Antibody Fv mutations against a PemK/MazF family toxin

The binder covers a patch of strands, loops and a little helix on a bacterial PemK/MazF family toxin, part of a type II toxin-antitoxin system. This surface mixes aliphatic side chains with charged and polar ones.

Target sequence: MTNYKRGDIVIVSFVFSDESGVKQRPAVIISTDAYHRQRQEVIIQAVTSRTDRILTGDYLIRDWKQAKLVSPSVATGIIRTVKRDMIIRKLGTLSNYDLNEIEHKLISIIGLKRSVAK

Starting Fv: VH: EVQLVQSGAEVKKPGASVKVSCKASGYTSNILFLHWVRQAPGQGLEWIGGILIRENKAVYRRKFQGRVTMTADTSTSTVYMELSSLRSEDTAVYYCARQSPYLALDVWGQGTLVTVSS VL: DVQVTQSPSSLSASVGDRVTITCRSSQSIYSSSPGHSFSWYLHKPGKAPQLLIYEISNRASGVPDRFSGSGSGTDFTLTISSLQPEDFATYYCMQLDDARVTFGQGTKVEIK

This is the structural model for those sequences.
Amino acid sequence: MTNYKRGDIVIVSFVFSDESGVKQRPAVIISTDAYHRQRQEVIIQAVTSRTDRILTGDYLIRDWKQAKLVSPSVATGIIRTVKRDMIIRKLGTLSNYDLNEIEHKLISIIGLKRSVAK
Amino acid sequence: EVQLVQSGAEVKKPGASVKVSCKASGYTSNILFLHWVRQAPGQGLEWIGGILIRENKAVYRRKFQGRVTMTADTSTSTVYMELSSLRSEDTAVYYCARQSPYLALDVWGQGTLVTVSS
Amino acid sequence: DVQVTQSPSSLSASVGDRVTITCRSSQSIYSSSPGHSFSWYLHKPGKAPQLLIYEISNRASGVPDRFSGSGSGTDFTLTISSLQPEDFATYYCMQLDDARVTFGQGTKVEIK
């Protein structure tokens, strides 16, 4: 379905210039409905199953089974804007707990004031 | 319902090129990736490559790299596969197939017989 | 490059038999995981291949419930619980990894 919302876990096609060419990876939608209504894009955070190296801005998803991820996963601090039609499908949705934690990480890494945290 | 309709059978001489078309009809907004698969007489299914339609970006099996080109024309909902420097072992039925949101090949074209003979 | 080894390459069976076909992938695959998938196809001469099972164990629309898929990691199985006359065909497993596709070599199921 094409109505994605903030907190959705989706599979996205990523285009690379190297020999791999295309990769299909999970991501979290972090953009709002208001953003989506006026654009063909969504803003995402890349998700990885690499849990052995947690960098600044990364968040280890607590409720990964509830979100329909198949293994422990990290919402990385890597933010991208992608065209909506590069989304293959929705997998699931983050728990409220995990979405709130991701929002706190985003506030920190982009330098926003903490009083906006919720 | 999506349907894939391919161009008609081709007879070619060794060293020539062939260009096979695959036209999508029906609800085409869900076609993100299209793949080409062939079967030579007495052989199994062999993947040739696939194309991410919106980006006109193809991924090719290494065996065919340098001899195959895949392109997409979104205005006509048509994908093309061109195979050059034809050899007798390229004689096969060539299929196009849609990659589903669940990463399987769920809709197939009827096939195009390409015969390469001296 | 991913390798997919399918066995047996052929088998003879009677109507009503239980048939098991296996595939082993050189790379681990997770159900519903991003970028990776495992599926099964039926192919009859003169017809396009037909999707039977997607995401390891889900039957495609219109596929009878005698077909089932299972597996995890590197080992995957297609089972036909009671073979019917229309099931004599060649079966292929397929792995998809970041849009790259690998088929098993196929299993021809013939009437005994």

None of these antibodies has been made or assayed, so every structure and outcome is a prediction. Binder residues carry H: or L: for the heavy or light chain, and target residues have no prefix. Numbering is sequential along each chain, without an antibody scheme.

The first mutant is H:Y102D/L:A99Q. In the starting design, H:Y102 of CDR-H3 rests against target R89, and L:A99 of CDR-L3 grazes Q24. The pair ranks worse than the start. The model cannot place this mutant with confidence, so contacts offer no explanation, and neither mutation can be singled out.

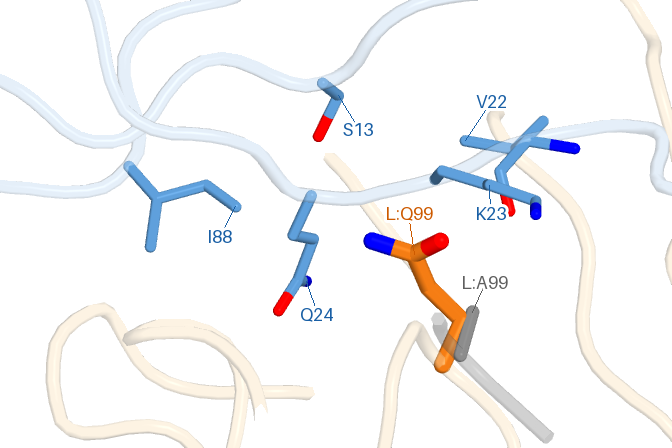
L:A99Q near target S13, V22, K23, Q24 and I88, with the old side chain gray, the new one orange and target residues blue. These views use one predicted model apiece and draw its polar contacts as dashes; the discussion ignores those that don't recur across predictions.

L:G35V/L:H36N changes two neighbors in CDR-L1. The glycine only brushes Q24, and the histidine has no steady target partner. This mutant is predicted to bind far better and becomes the running best. L:V35 sits against I11 and P26, L:N36 lightly touches V70, and H:Q99 gains a hydrogen bond to Q24. Covering nonpolar strand residues with valine is a plausible benefit, though this pair alone cannot divide the credit.

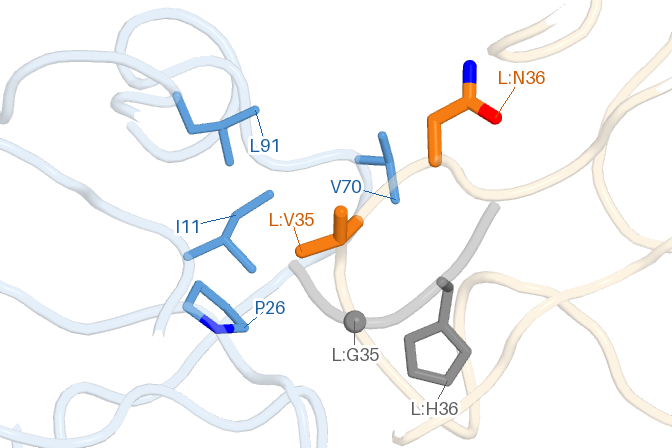
L:G35V/L:H36N with target I11, P26, V70 and L91, the old binder laid onto the new pose.

L:V35G takes the valine off I11 and P26 while keeping L:N36. It ranks far worse than the running best. The glycine again just grazes Q24, and the H:Q99 hydrogen bond disappears. This isolates the valine as necessary for the gain, probably because it both buries nonpolar surface and settles the wider pose.

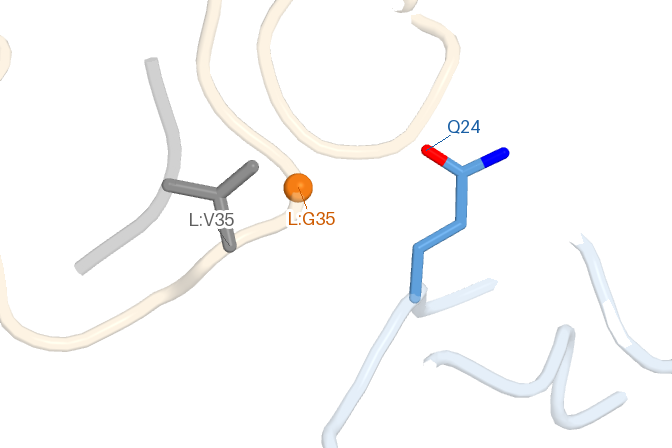
L:V35G with target Q24, the old binder laid onto the new pose.

In CDR-H1, H:L32D replaces a leucine in light contact with S13, D85, M86 and I88. The predicted effect is strongly negative. The aspartate keeps only a faint contact with D85, and H:L103 loses its packing against I88. A carboxylate is likely unwelcome beside an acidic residue and nonpolar neighbors, and a new salt bridge from L:D98 to K23 does not compensate.

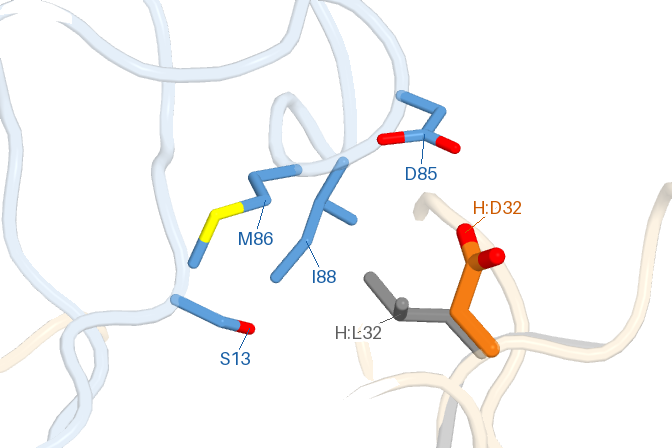
H:L32D with target S13, D85, M86 and I88.

L:V35S puts a small polar side chain where valine meets I11 and P26. By the model, this mutant is less likely to bind. Serine merely skims I11, V70, R89 and L91, which suggests that it lacks the nonpolar bulk to fill the site.

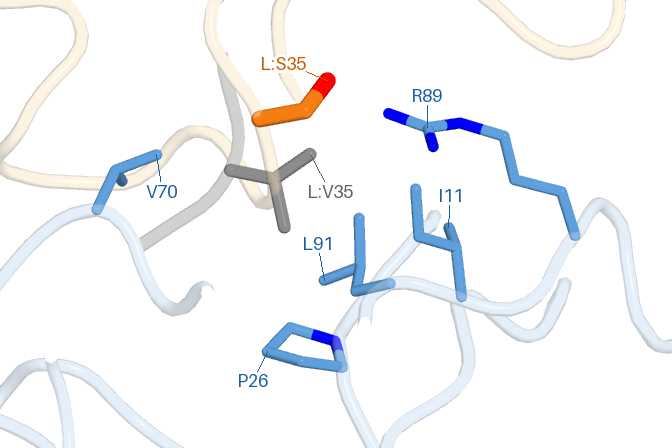
L:V35S with target I11, P26, V70, R89 and L91.

H:K57L alters a CDR-H2 lysine that lies along V15, G21 and V22 and hydrogen bonds to the F16 backbone. The mutation is predicted to be harmless but brings no gain, so the lysine stays. Leucine retains contact with V15 and V22 without that bond, hinting that hydrocarbon contact does much of the work here.

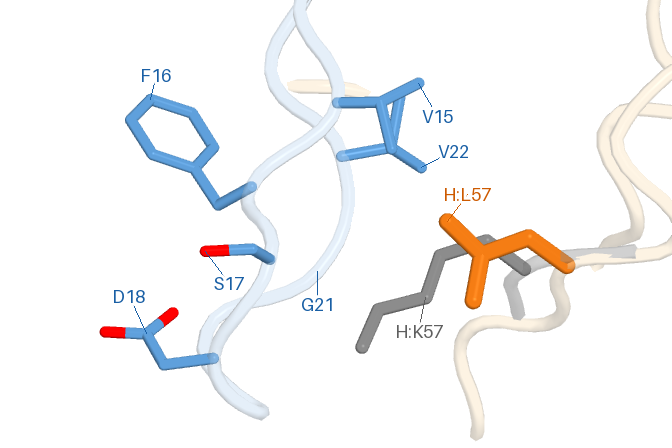
H:K57L with target V15, F16, S17, D18, G21 and V22.

In the same loop, H:R54Y replaces the arginine that leans on D85 and forms a salt bridge with it. The mutant ranks far worse. No reliable pose emerges, so its contacts are unknown, but losing the charge pair is a reasonable explanation.

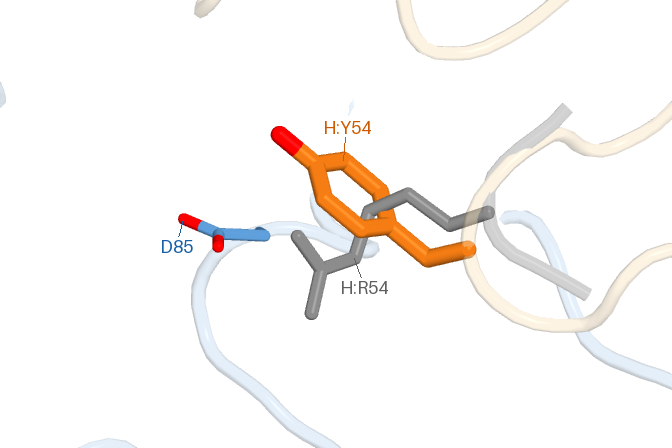
H:R54Y with target D85.

L:P34T changes a proline nestled against P26, S49 and L69, whose backbone hydrogen bonds to that of V70. The ranking is about the same, and the proline is retained. Threonine makes only glancing contact with Q24, P26 and V70. The contacts do not explain why so much packing can go without cost.

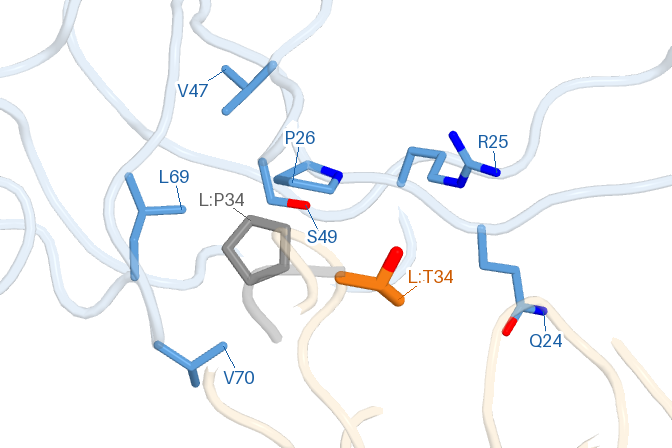
L:P34T with target Q24, P26, S49, L69 and V70.

L:S32Y enlarges a CDR-L1 serine that scarcely reaches S49. It is predicted to be helpful and joins L:G35V/L:H36N in the running best. The tyrosine lies against R25, and backbone hydrogen bonds link it to T48 and S49. Nearby, L:N36 settles onto V70 while L:V35 loses I11. An aromatic ring suits the flat face of arginine and may hold this loop where its backbone can pair with the target.

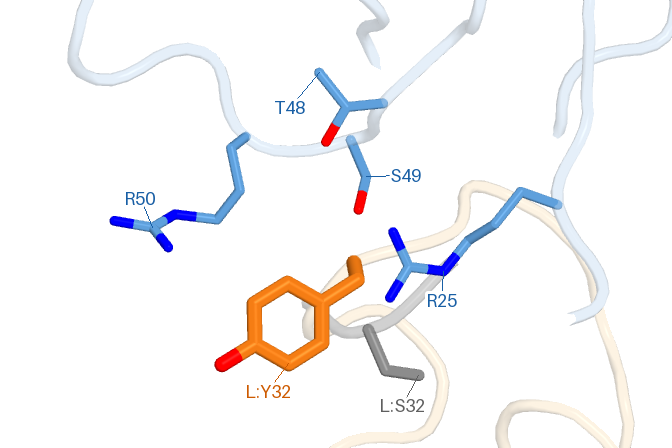
L:S32Y with target R25, T48, S49 and R50.

H:L103F/L:P34Y introduces two aromatic rings, replacing the CDR-H3 leucine on I88 and the proline on P26, S49 and L69. The model rates it far less likely to bind than the new running best. H:F103 contacts I11, Q24 and I88, while L:Y34 leaves the proline's partners to lie against and hydrogen bond with R25. Hydrogen bonds from H:K57 to F16 and from L:Y30 to S49 are lost. The added bulk may displace neighboring loops, but either mutation could be responsible.

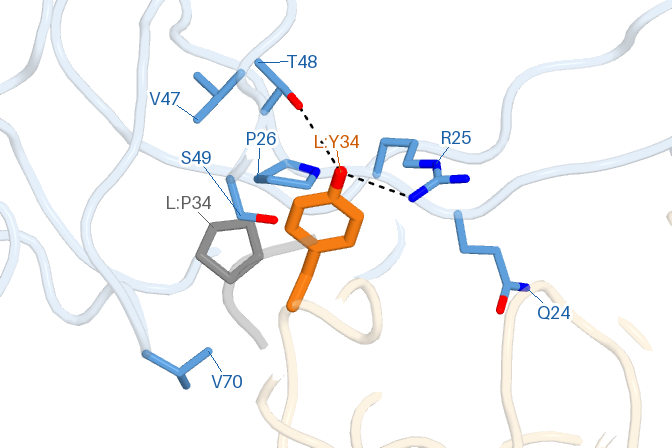
L:P34Y with target Q24, R25, P26, S49 and V70.

L:N36W swaps the asparagine resting on V70 for tryptophan. Predicted binding is much worse. The tryptophan still meets V70 and L:V35 regains I11, but H:V59 comes away from G21 and V22, and H:K57 loses its bond to F16. Accommodating the large ring seems to shift the Fv at the heavy chain's expense.

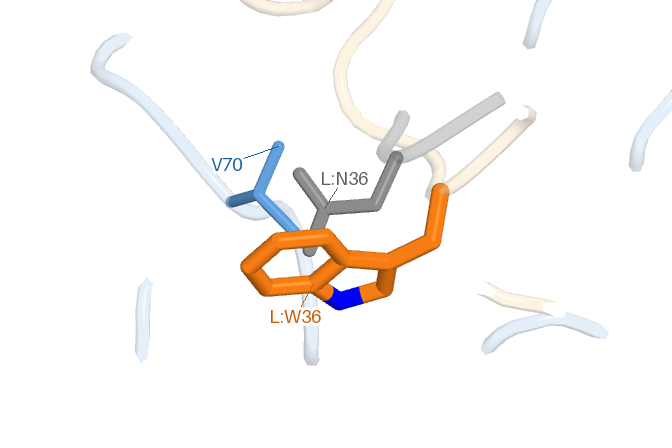
L:N36W with target V70.

H:E55D shortens the CDR-H2 glutamate that packs against V15 and M86. This mutant ranks worse. Aspartate hardly reaches either residue, although L:S31 gains a backbone hydrogen bond to S49. Since the charge is unchanged, the extra methylene of glutamate probably matters for reach and packing.

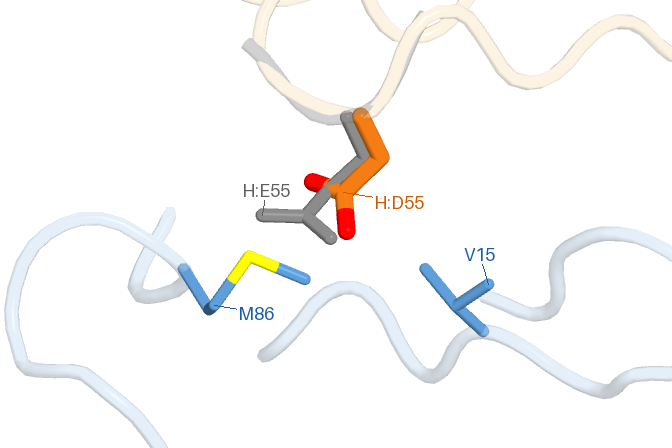
H:E55D with target V15 and M86.

L:S31E/L:P34V changes a serine at the fringe of S49 and R50 together with the proline against P26, S49 and L69. The predicted effect is negative. Glutamate only brushes S49 and forms no salt bridge with R50. Valine keeps the proline's packing partners, but the backbone bond to V70 goes, as does that between L:Y32 and S49. Disturbed backbone pairing may be the cause, though L:P34T lost the V70 bond harmlessly and neither mutation is tested alone.

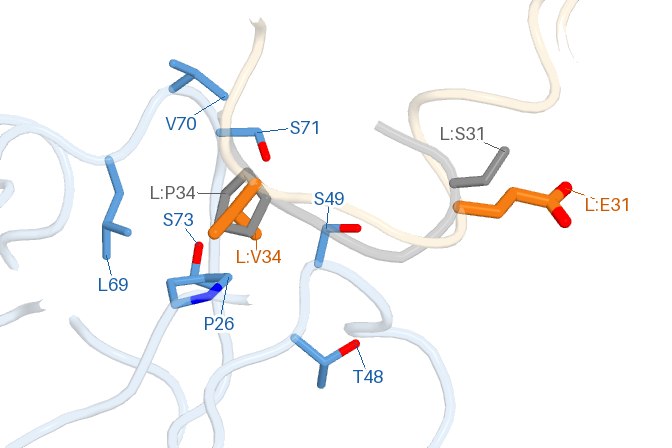
L:S31E/L:P34V with target P26, T48, S49, L69 and V70.

L:V35L lengthens the valine, which in the running best now rests on L91. The mutant ranks about level, so valine stays. Leucine reaches I11 and P26, while L:Y32 loses its packing against R25, and these changes may offset each other. Taken with glycine and serine, this suggests that the site prefers an aliphatic side chain, with some latitude in size.

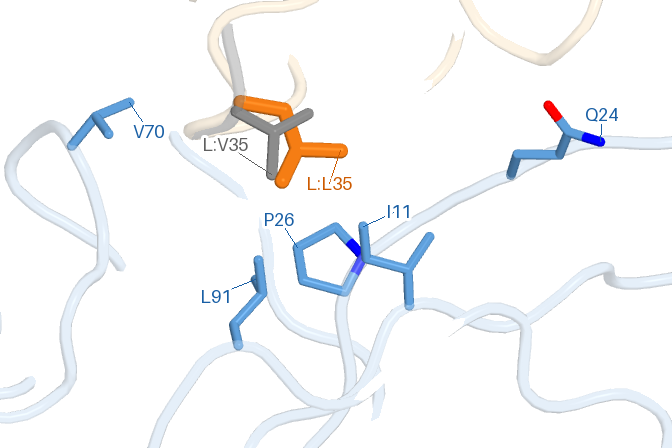
L:V35L with target I11, Q24, P26, V70 and L91.

The best design overall is L:S32Y/L:G35V/L:H36N, with the heavy chain unchanged. It is predicted to bind far better than the start, and its interface is modelled with moderate confidence.

Final Fv: VH: EVQLVQSGAEVKKPGASVKVSCKASGYTSNILFLHWVRQAPGQGLEWIGGILIRENKAVYRRKFQGRVTMTADTSTSTVYMELSSLRSEDTAVYYCARQSPYLALDVWGQGTLVTVSS VL: DVQVTQSPSSLSASVGDRVTITCRSSQSIYSYSPVNSFSWYLHKPGKAPQLLIYEISNRASGVPDRFSGSGSGTDFTLTISSLQPEDFATYYCMQLDDARVTFGQGTKVEIK

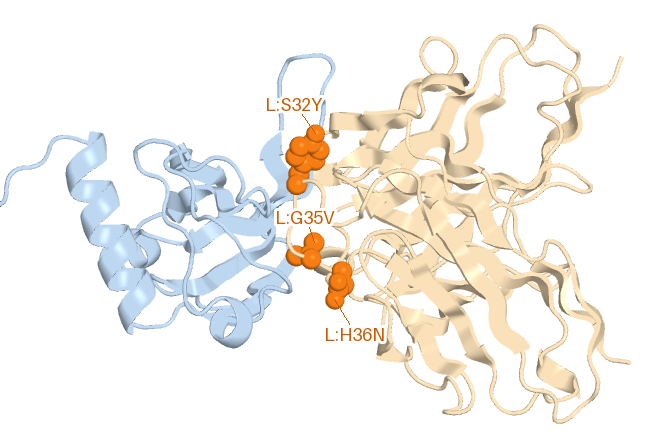
The final complex, with the target pale blue, the binder pale orange and the side chains that differ from the start as orange spheres.

On the light chain, the predictions favor valine or leucine at L:35, facing the nonpolar patch of I11, P26 and L91. They also favor tyrosine at L:32 against R25, with the CDR-L1 backbone bonded to the T48 and S49 loop, and a modest side chain such as asparagine at L:36 beside V70. On the heavy chain, they favor arginine at H:54 for D85, the reach of glutamate at H:55 for V15 and M86, and leucine over aspartate at H:32. H:57 accepts lysine or leucine, and L:34 tolerates threonine, at least before L:Y32 is added. The salt bridges from L:E55 to R89 and from L:D98 to R25 appear in both the starting and final models, but are never probed.

The predictions argue against glycine or serine at L:35, an acid at H:32 beside D85, and tryptophan at L:36. They also disfavor the combinations H:Y102D/L:A99Q, H:L103F/L:P34Y and L:S31E/L:P34V. Larger side chains fare poorly in these models when their local contacts come at the cost of the heavy chain's hold on the target loop from F16 to G21.